# Tuning a nanobody against glutaredoxin 2

The target is glutaredoxin 2 from Zetaproteobacteria, a member of a family of small thiol redox proteins. The sequence used here may represent just one domain.

Target sequence: MSTTTPLLPHIQMMSRRDCCLCDDAGAVITAAAEQGWCTWESINVEQDKGLLLRYGMDVPVLVSEGEVLFKHRVTAEQLESALLEIADRGREAA

The binder is a 121-residue nanobody (VHH), starting from this sequence: QVQLQESGGGLVQAGGSLRLSCAASGTIISSGDNGWYRQAPGKEREFVAAIFNSGITVYADSVKGRFTISRDNAKNTVYLQMNSLKPEDTAVYYCAVFWESRRTHELYFYWGQGTQVTVSS

Predicted structure:
């Protein structure tokens, strides 16, 4: 019998310094992570011109496994729904 | 209230230069991100260059090395210096400002009306 450990979704938040919407989104993601629904990291796009070109006007951008989930804003309800979909896809693939 | 006025467009021969200006009311140029976009007939509007509030600049590959974006905070104006112009640079050029209110956490995106640049061969 094979056992499948559910993969915790990992969120990369593309961000910039002095970005209040990035702070707002970070608070939403932090709350989800504290409840055990995801892991996450903040990526400062100003450190990489390719990222800055791609995301800099759109920050914050929430990305998971290369897929953009949200731009600019996210609510706790929106994030929970997206994380449930990611978790469901992981169970189905297993 | 933000209003953007573009100027500096016109007709120029290939290999020539133009400098576009975008003046804004208020302090939005110094507080926001500033960009230039262009749209040729029959094509979608495309990104050209941006200068972020940090001062960092980015360019589309098609203009890198030929175009330079800059701003003058004292004049509340952003510029696009266009050198070594080619016929494919022919388009209407739009100034844009992206600004985030720290008071309301709202995003504002402002566009100018555009200025025509025509590069003849």
């Amino acid at each position: 019998m094979s056992t499948t450990t559910p993969l915790l979704p990992h969120i990369q938040m593309m961000s910039r310094r002095d970005c209040c919407l990035c702070d707002d989104a970070g608070a939403v993601i932090t709350a989800a992570a504290e409840q055990g629904w995801c892991t996450w990291e903040s990526i400062n796009v100003e450190q990489d011109k390719g990222l800055l070109l791609r995301y800099g006007m759109d920050v914050p951008v929430l990305v998971s496994e290369g897929e953009v989930l949200f731009k600019h804003r996210v609510t706790a309800e929106q994030l929970e729904s997206a994380l449930l979909e990611i978790a469901d896809r992981g169970r189905e693939a297993a | 209230q933000v209003q953007l006025q573009e100027s500096g467009g016109g007709l120029v021969q290939a290999g020539g230069s133009l400098r576009l200006s975008c003046a804004a009311s208020g302090t939005i140029i110094s507080s926001g991100d500033n960009g230039w976009y262009r749209q040729a007939p029959g094509k979608e509007r495309e990104f050209v260059a941006a200068i972020f509030n940090s001062g960092i600049t980015v360019y589309a590959d098609s203009v890198k090395g030929r175009f330079t974006i800059s701003r003058d905070n004292a004049k509340n104006t952003v510029y696009l210096q266009m050198n070594s112009l080619k016929p494919e640079d022919t388009a209407v050029y739009y100034c844009a400002v992206f600004w985030e209110s720290r008071r309301t956490h709202e995003l504002y995106f402002y566009w100018g009306q555009g200025t025509q640049v025509t590069v003849s061969s």

The site on the target combines the helical residues C20, L21, D24, E46, K49, L52, L53, G56 and M57 with the loop residues R16, D18, C19, V59, H72 and R73. Numbering runs sequentially along each chain, so the nanobody positions do not follow an antibody numbering scheme.

All structures and binding outcomes here come from computer models of the complex and an assessment of their interfaces, with nothing measured. Each mutant carries one edit and is compared with the parent, meaning the best design up to that point.

## The edges of CDR2 and CDR3

As for V58E, the binder is predicted to end up binding far worse. In the parent, V58 of CDR2 rests against the target's L52 and L53. With glutamate there, the model cannot place the binder reliably, so there are no new contacts to interpret. The likely problem is that a carboxylate pressed against leucines gives up water without finding a polar partner. The parent keeps its valine.

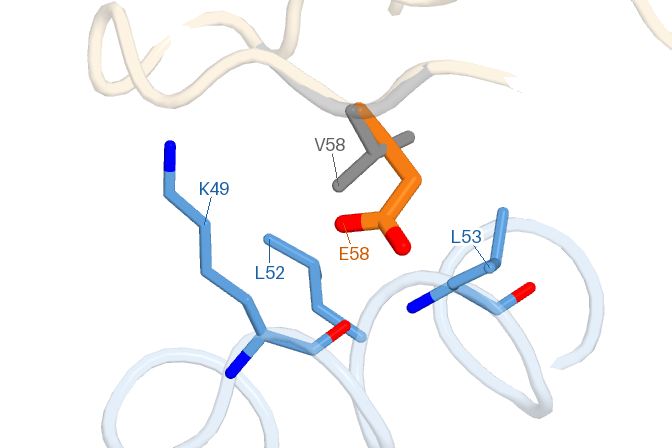
V58E, laid onto the parent's pose near the target's K49, L52 and L53, with the old side chain in gray, the new one in orange and target residues in blue. Only one of the repeated predictions is pictured each time, with dashes for its possible hydrogen bonds; the text counts only contacts that most of the models share.

Applied to this binder, E106R is predicted to be severely detrimental to binding. E106 in CDR3 only grazes the target's R73, which makes it look like a free position, yet the mutant yields no trustworthy complex. Charges act beyond direct contact, and turning a negative residue positive next to R73 plausibly replaces attraction with repulsion. The edit is dropped.

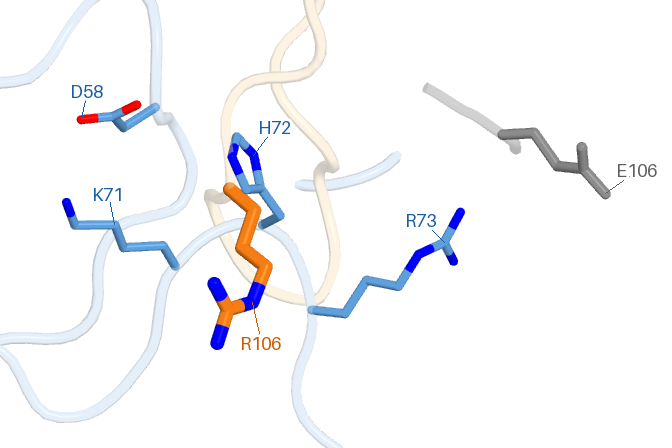
E106R, laid onto the parent's pose, with the target's D58, K71, H72 and R73.

According to the prediction, E100Q makes the binder better at holding the target. E100 in CDR3 hydrogen-bonds to the backbone of the target's C20 and L21 and lies against both residues. Q100 keeps those bonds and adds one to the backbone of V59, while its close packing is now limited to L21. Elsewhere, the binder's R102 loses its hydrogen bond to the target's D18 backbone.

Glutamine has about the same reach as glutamate, but its amide can donate hydrogen bonds as well as accept them, and it carries no charge to bury. That probably suits a spot lined with backbone groups. This mutant becomes the parent.

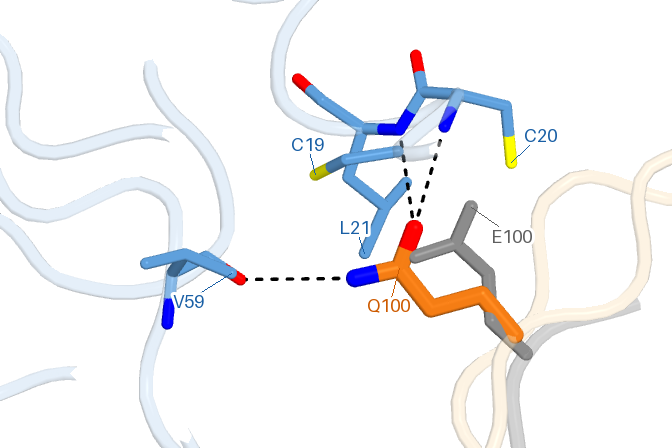
E100Q with the target's C19, C20, L21 and V59.

## The face of CDR2

Carrying F52G, the binder is expected to attach much less firmly. The ring of F52 in CDR2 lies against the target's R16, L52, G56 and M57. Glycine removes the whole side chain, and the binder settles into a different pose in which position 52 merely brushes the target's L53. This suggests that the ring helps fix the binder's orientation as well as covering surface. F52 stays.

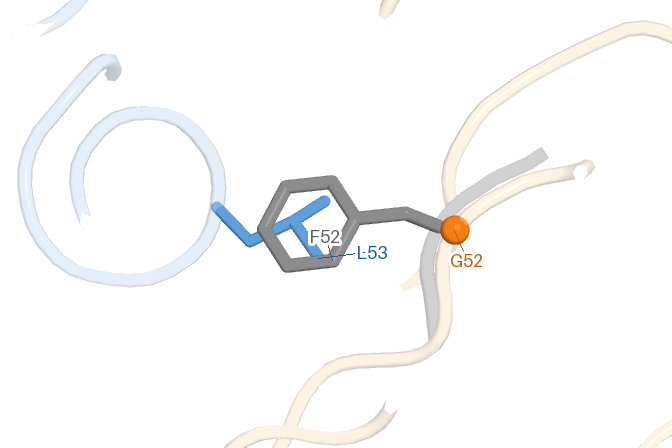
F52G, with the parent laid onto the mutant's pose and the target's L53 drawn.

Predicted binding improves after I56L. Both isoleucine and leucine at this CDR2 position sit against the target's E46 and L52, so the residue's own partners do not explain the gain. Nearby, the binder's S54 makes a hydrogen bond to E46 that is present in the starting design but missing from the current parent. Leucine branches one carbon farther from the backbone than isoleucine, which may let the loop settle more comfortably. I56L joins E100Q in the parent.

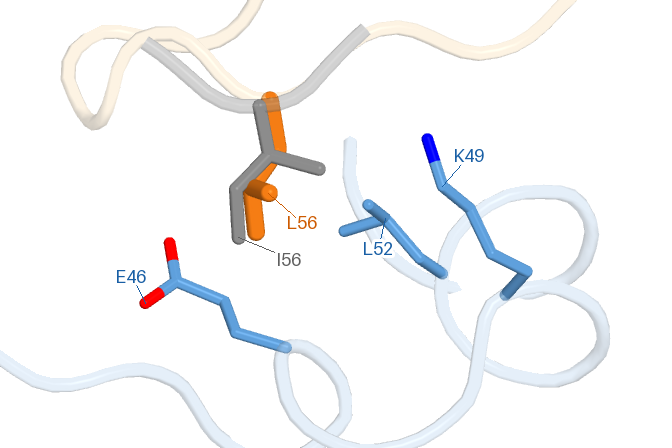
I56L with the target's E46, K49 and L52.

As for F52H, the binder ends up with far weaker predicted binding. Histidine retains a flat aromatic ring, but the model finds no dependable arrangement to replace the one where F52 meets the target's R16, L52, G56 and M57. Imidazole is smaller and much more polar than a phenyl ring, so aromatic character alone is apparently not enough for this surface. The edit is not kept.

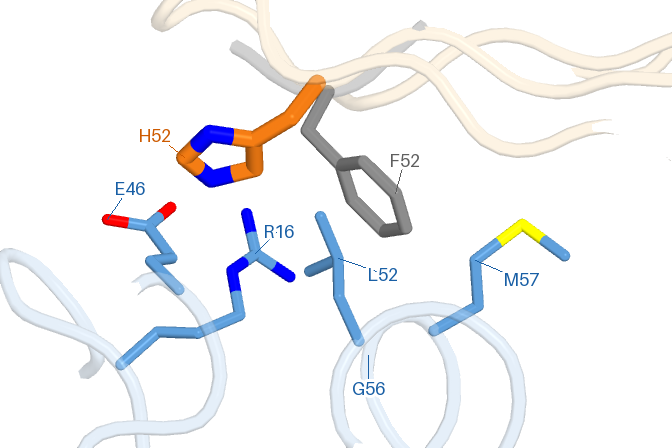
F52H, laid onto the parent's pose, with the target's R16, E46, L52, G56 and M57.

## Around the target's C20, R16 and M57

Applied to this binder, S101D is predicted to be neutral for binding. S101 in CDR3 has only a glancing contact with the target's C20, and the same is true of aspartate. Although it directly follows Q100, this side chain seems too far from the target for an added negative charge to matter. The parent is unchanged.

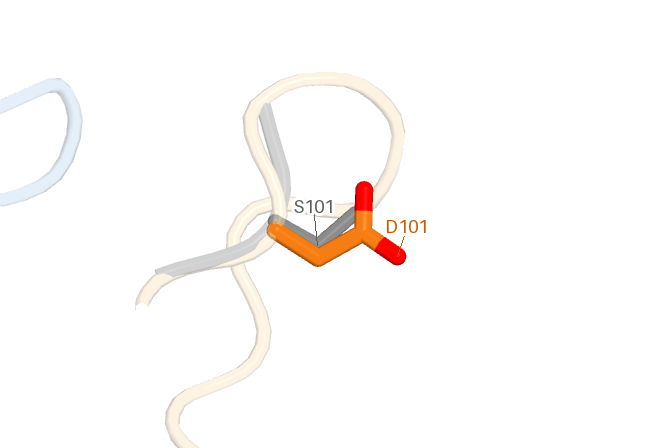
S101D, with no target residue close enough to be drawn.

According to the prediction, N53Q leaves the binder no better or worse at holding the target. In the parent, N53 of CDR2 hydrogen-bonds to the target's R16. Glutamine offers the same amide on a longer arm and makes no consistent target contact. Losing the bond costs nothing noticeable, perhaps because water can satisfy these groups about equally well. With no gain from the edit, N53 stays.

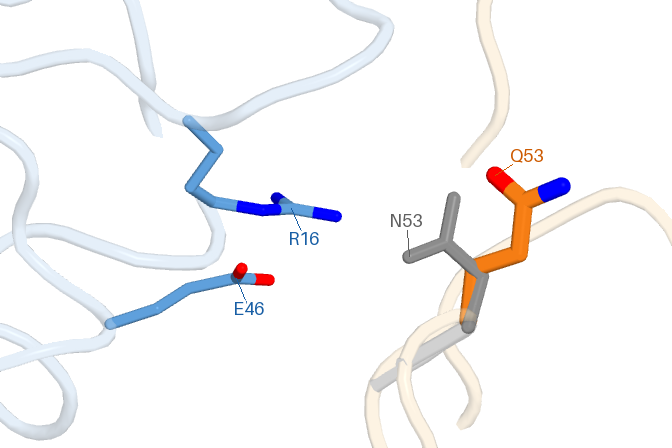
N53Q with the target's R16 and E46.

Carrying G35P, the binder is expected to attach more firmly. G35, at the end of CDR1, has no lasting contact with the target, whereas the proline ring reaches the target's M57. The binder's F52 and F98 already touch that methionine, so proline plausibly fills out a nonpolar pocket around it. It may also stiffen the backbone where glycine leaves it flexible.

The hydrogen bond from the binder's S54 to the target's E46 disappears again, so an improved design evidently does not require it. G35P is carried forward alongside I56L and E100Q.

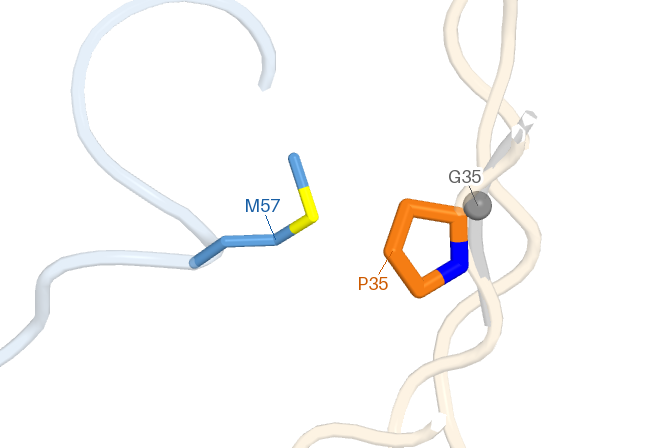
G35P with the target's M57.

## CDR2 against the target's L52

Predicted binding deteriorates sharply after F52S. The phenylalanine's contacts with the target's R16, L52, G56 and M57 give way to a marginal contact between serine and L53, and the binder adopts another pose. This closely resembles the glycine result. A small hydroxyl side chain presumably cannot supply the broad nonpolar face of the ring, even with P35 now helping to cover M57. The parent retains F52.

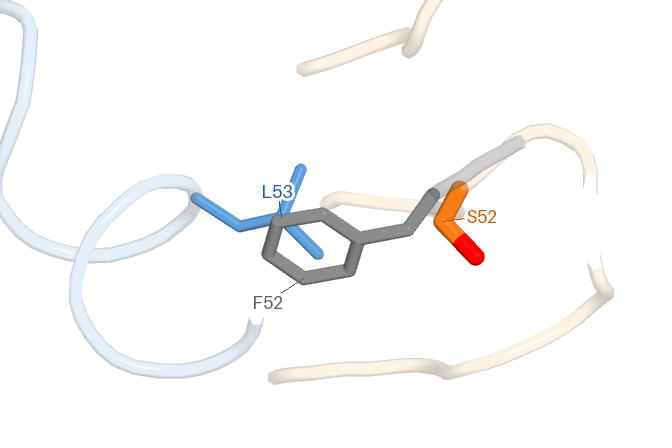
F52S, with the parent laid onto the mutant's pose and the target's L53 drawn.

As for L56D, the binder is modelled as binding far worse. The binder's L56 leans on the target's E46 and L52, and the aspartate mutant has no convincing docked structure. Aspartate is shaped somewhat like leucine, but in the parent's pose it would bring a negative charge up to E46 and take a hydrophobic partner away from L52. Either effect could account for the loss. The edit is discarded.

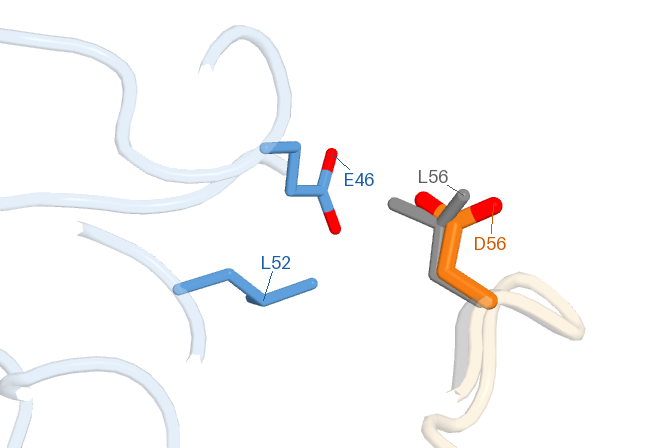
L56D, laid onto the parent's pose, with the target's E46 and L52.

## Along CDR3

Applied to this binder, F98R is predicted to be roughly neutral, although the contacts change considerably. F98 in CDR3 rests on the target's M57. Arginine keeps that contact and adds hydrogen bonds to the backbone of M57 and V59, but it also brings its positive charge close to the target's R16.

Other binder residues adjust too: D33 now lies against M57 and Q100 against C20, while F47 and A50 lose their packing with M57. The new bonds may simply be cancelled by repulsion and lost nonpolar contact, which shows why extra hydrogen bonds need not mean a better design. F98 is retained.

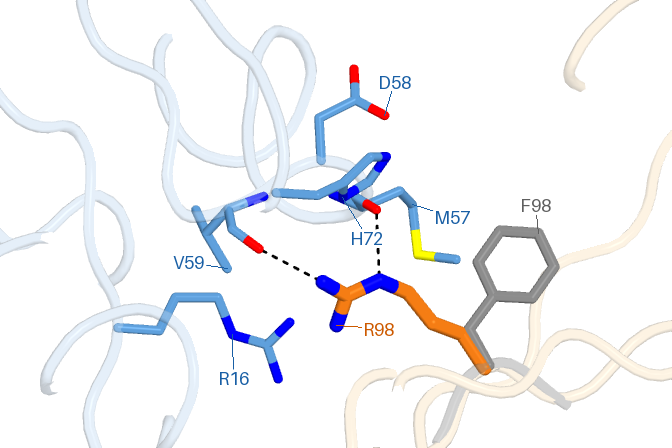
F98R with the target's R16, M57, D58, V59 and H72.

According to the prediction, S101R makes the binder neither better nor worse at holding the target. Like serine, the long arginine only skims the target's C20. Since negative and positive replacements give the same outcome, position 101 looks like a peripheral site with little say in binding. The parent keeps serine.

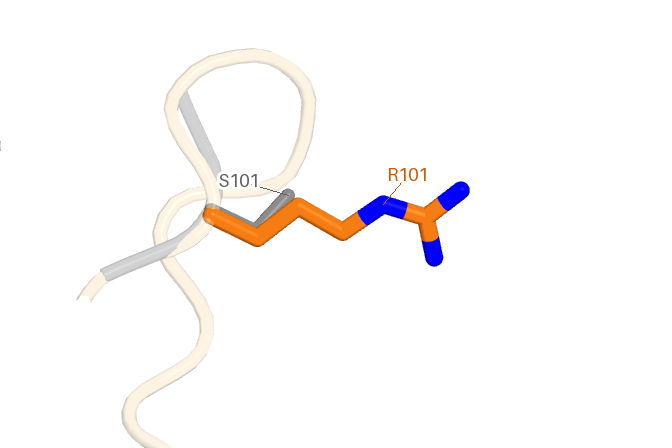
S101R, with no target residue near enough to be drawn.

Carrying E106D, the binder is expected to attach about as firmly as before. In the current parent, E106 forms a salt bridge with the target's R73, a closer interaction than in the starting design. The shorter aspartate is only just in contact with R73, but it preserves the negative charge. Set beside E106R, which was tested on the starting design, this suggests that the sign of the charge matters more than an exact salt bridge. E106 stays.

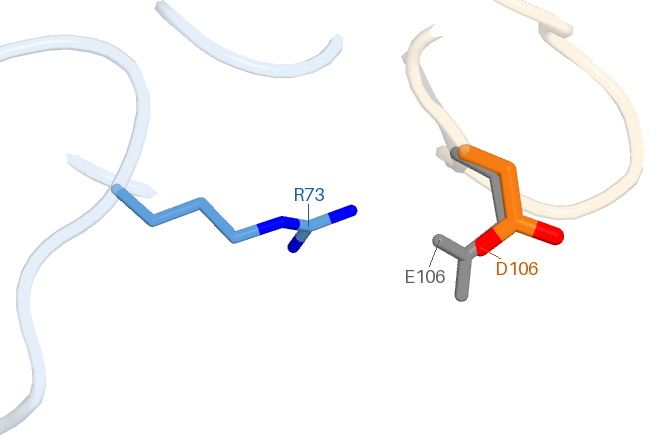
E106D with the target's R73.

Predicted binding remains comparable after F109W. F109 in CDR3 lightly touches the target's H72, while tryptophan lightly touches M57 instead. The binder's D33 gains packing against M57 and its A50 loses it. The larger ring seems to trade one marginal contact for another without filling any useful space, and the edit is not carried forward.

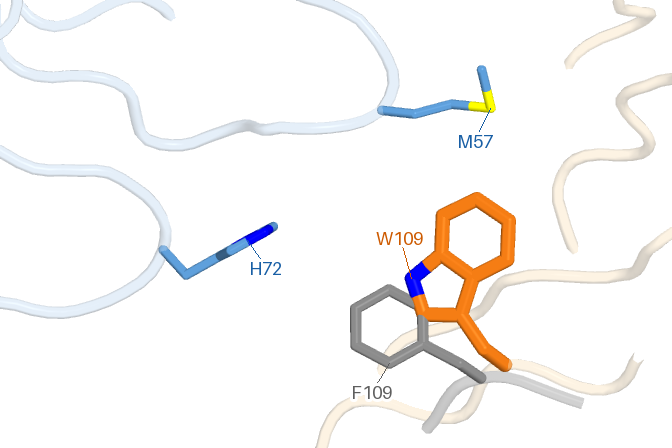
F109W with the target's M57 and H72.

## CDR1 and CDR2 beside the target's E46 and R16

As for L56I, the binder ends up binding worse in the prediction. This edit restores the starting residue in a parent that now includes P35. Leucine contacts the target's E46 and L52, whereas isoleucine here keeps only L52. The preference for leucine therefore holds in both backgrounds, even though this parent lacks the S54 hydrogen bond, which points to side-chain shape as the likelier cause. L56 remains.

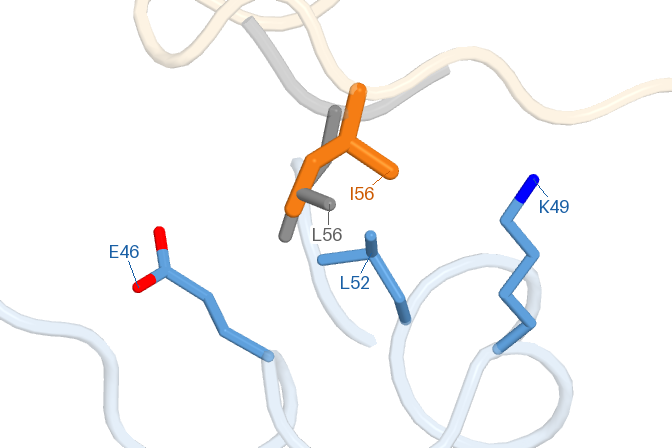
L56I with the target's E46, K49 and L52.

Applied to this binder, D33V is predicted to be highly detrimental. D33 in CDR1 forms a salt bridge with the target's R16, and with valine in its place the model gives no credible binding pose. Although the target's hydrophobic M57 is close by, a nonpolar side chain cannot balance the charge on R16. Compared with N53Q, the result suggests that D33 is that arginine's more important polar partner. The aspartate is kept.

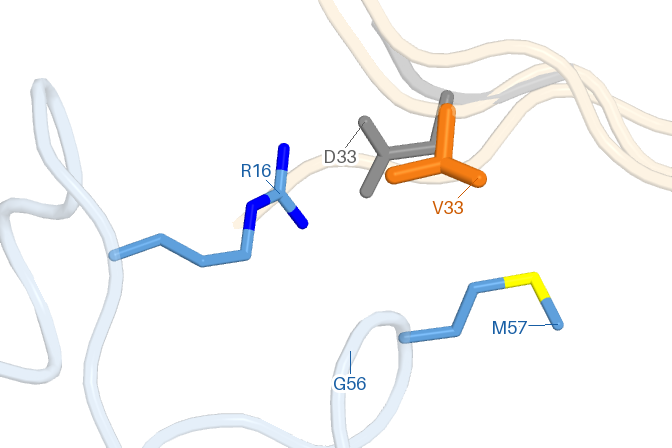
D33V, laid onto the parent's pose, with the target's R16, G56 and M57.

According to the prediction, F52Q makes the binder much worse at holding the target. The pose changes, and glutamine lies against the target's K49 and L53, away from the R16, L52, G56 and M57 surface that phenylalanine covers. Glutamine has more reach than glycine or serine, but it is flexible and polar at the tip. All the replacements tried here fit the inference that this position needs both bulk and a nonpolar face. The parent stands.

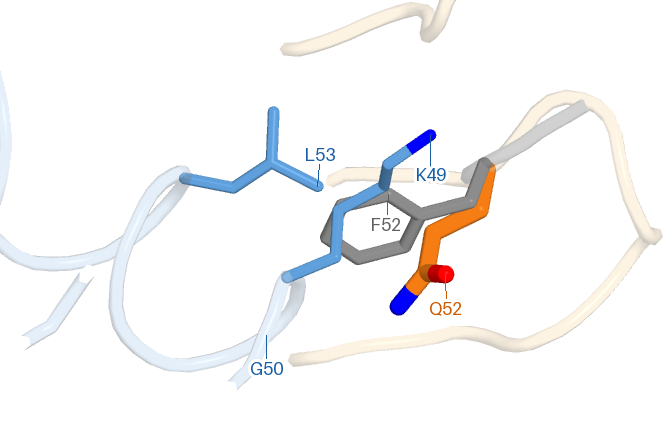
F52Q, with the parent laid onto the mutant's pose and the target's K49, G50 and L53 drawn.

## What the predictions favor

The best design overall is G35P/I56L/E100Q. It is predicted to bind far better than the starting nanobody, and its interface is modelled with confidence.

Final sequence: QVQLQESGGGLVQAGGSLRLSCAASGTIISSGDNPWYRQAPGKEREFVAAIFNSGLTVYADSVKGRFTISRDNAKNTVYLQMNSLKPEDTAVYYCAVFWQSRRTHELYFYWGQGTQVTVSS

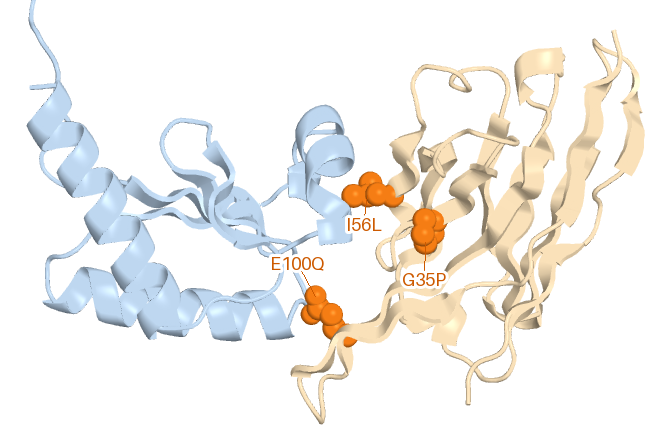
The whole final complex, with the target in pale blue, the binder in pale orange and the side chains that differ from the start as orange spheres.

The predictions favor a nonpolar surface over the target's L52, L53, G56 and M57. On the binder, that means phenylalanine at 52, leucine in preference to isoleucine at 56, valine at 58 and proline at 35. F47, A50 and F98 complete the packing around M57, although position 98 also accepts arginine.

Around that core, the models favor matched polar groups: aspartate at binder position 33 for the target's R16, an acidic residue at 106 near R73, and neutral glutamine at 100 for the backbone of C20 and L21. The binder's T57, H105 and L107 also contact the target, but no mutant tests their importance. Positions 53, 101 and 109 tolerate the replacements tried, without predicted benefit.

The changes to avoid, according to these predictions, are a small or polar residue at binder position 52, a carboxylate at 56 or 58, a positive charge at 106, and loss of the acid at 33.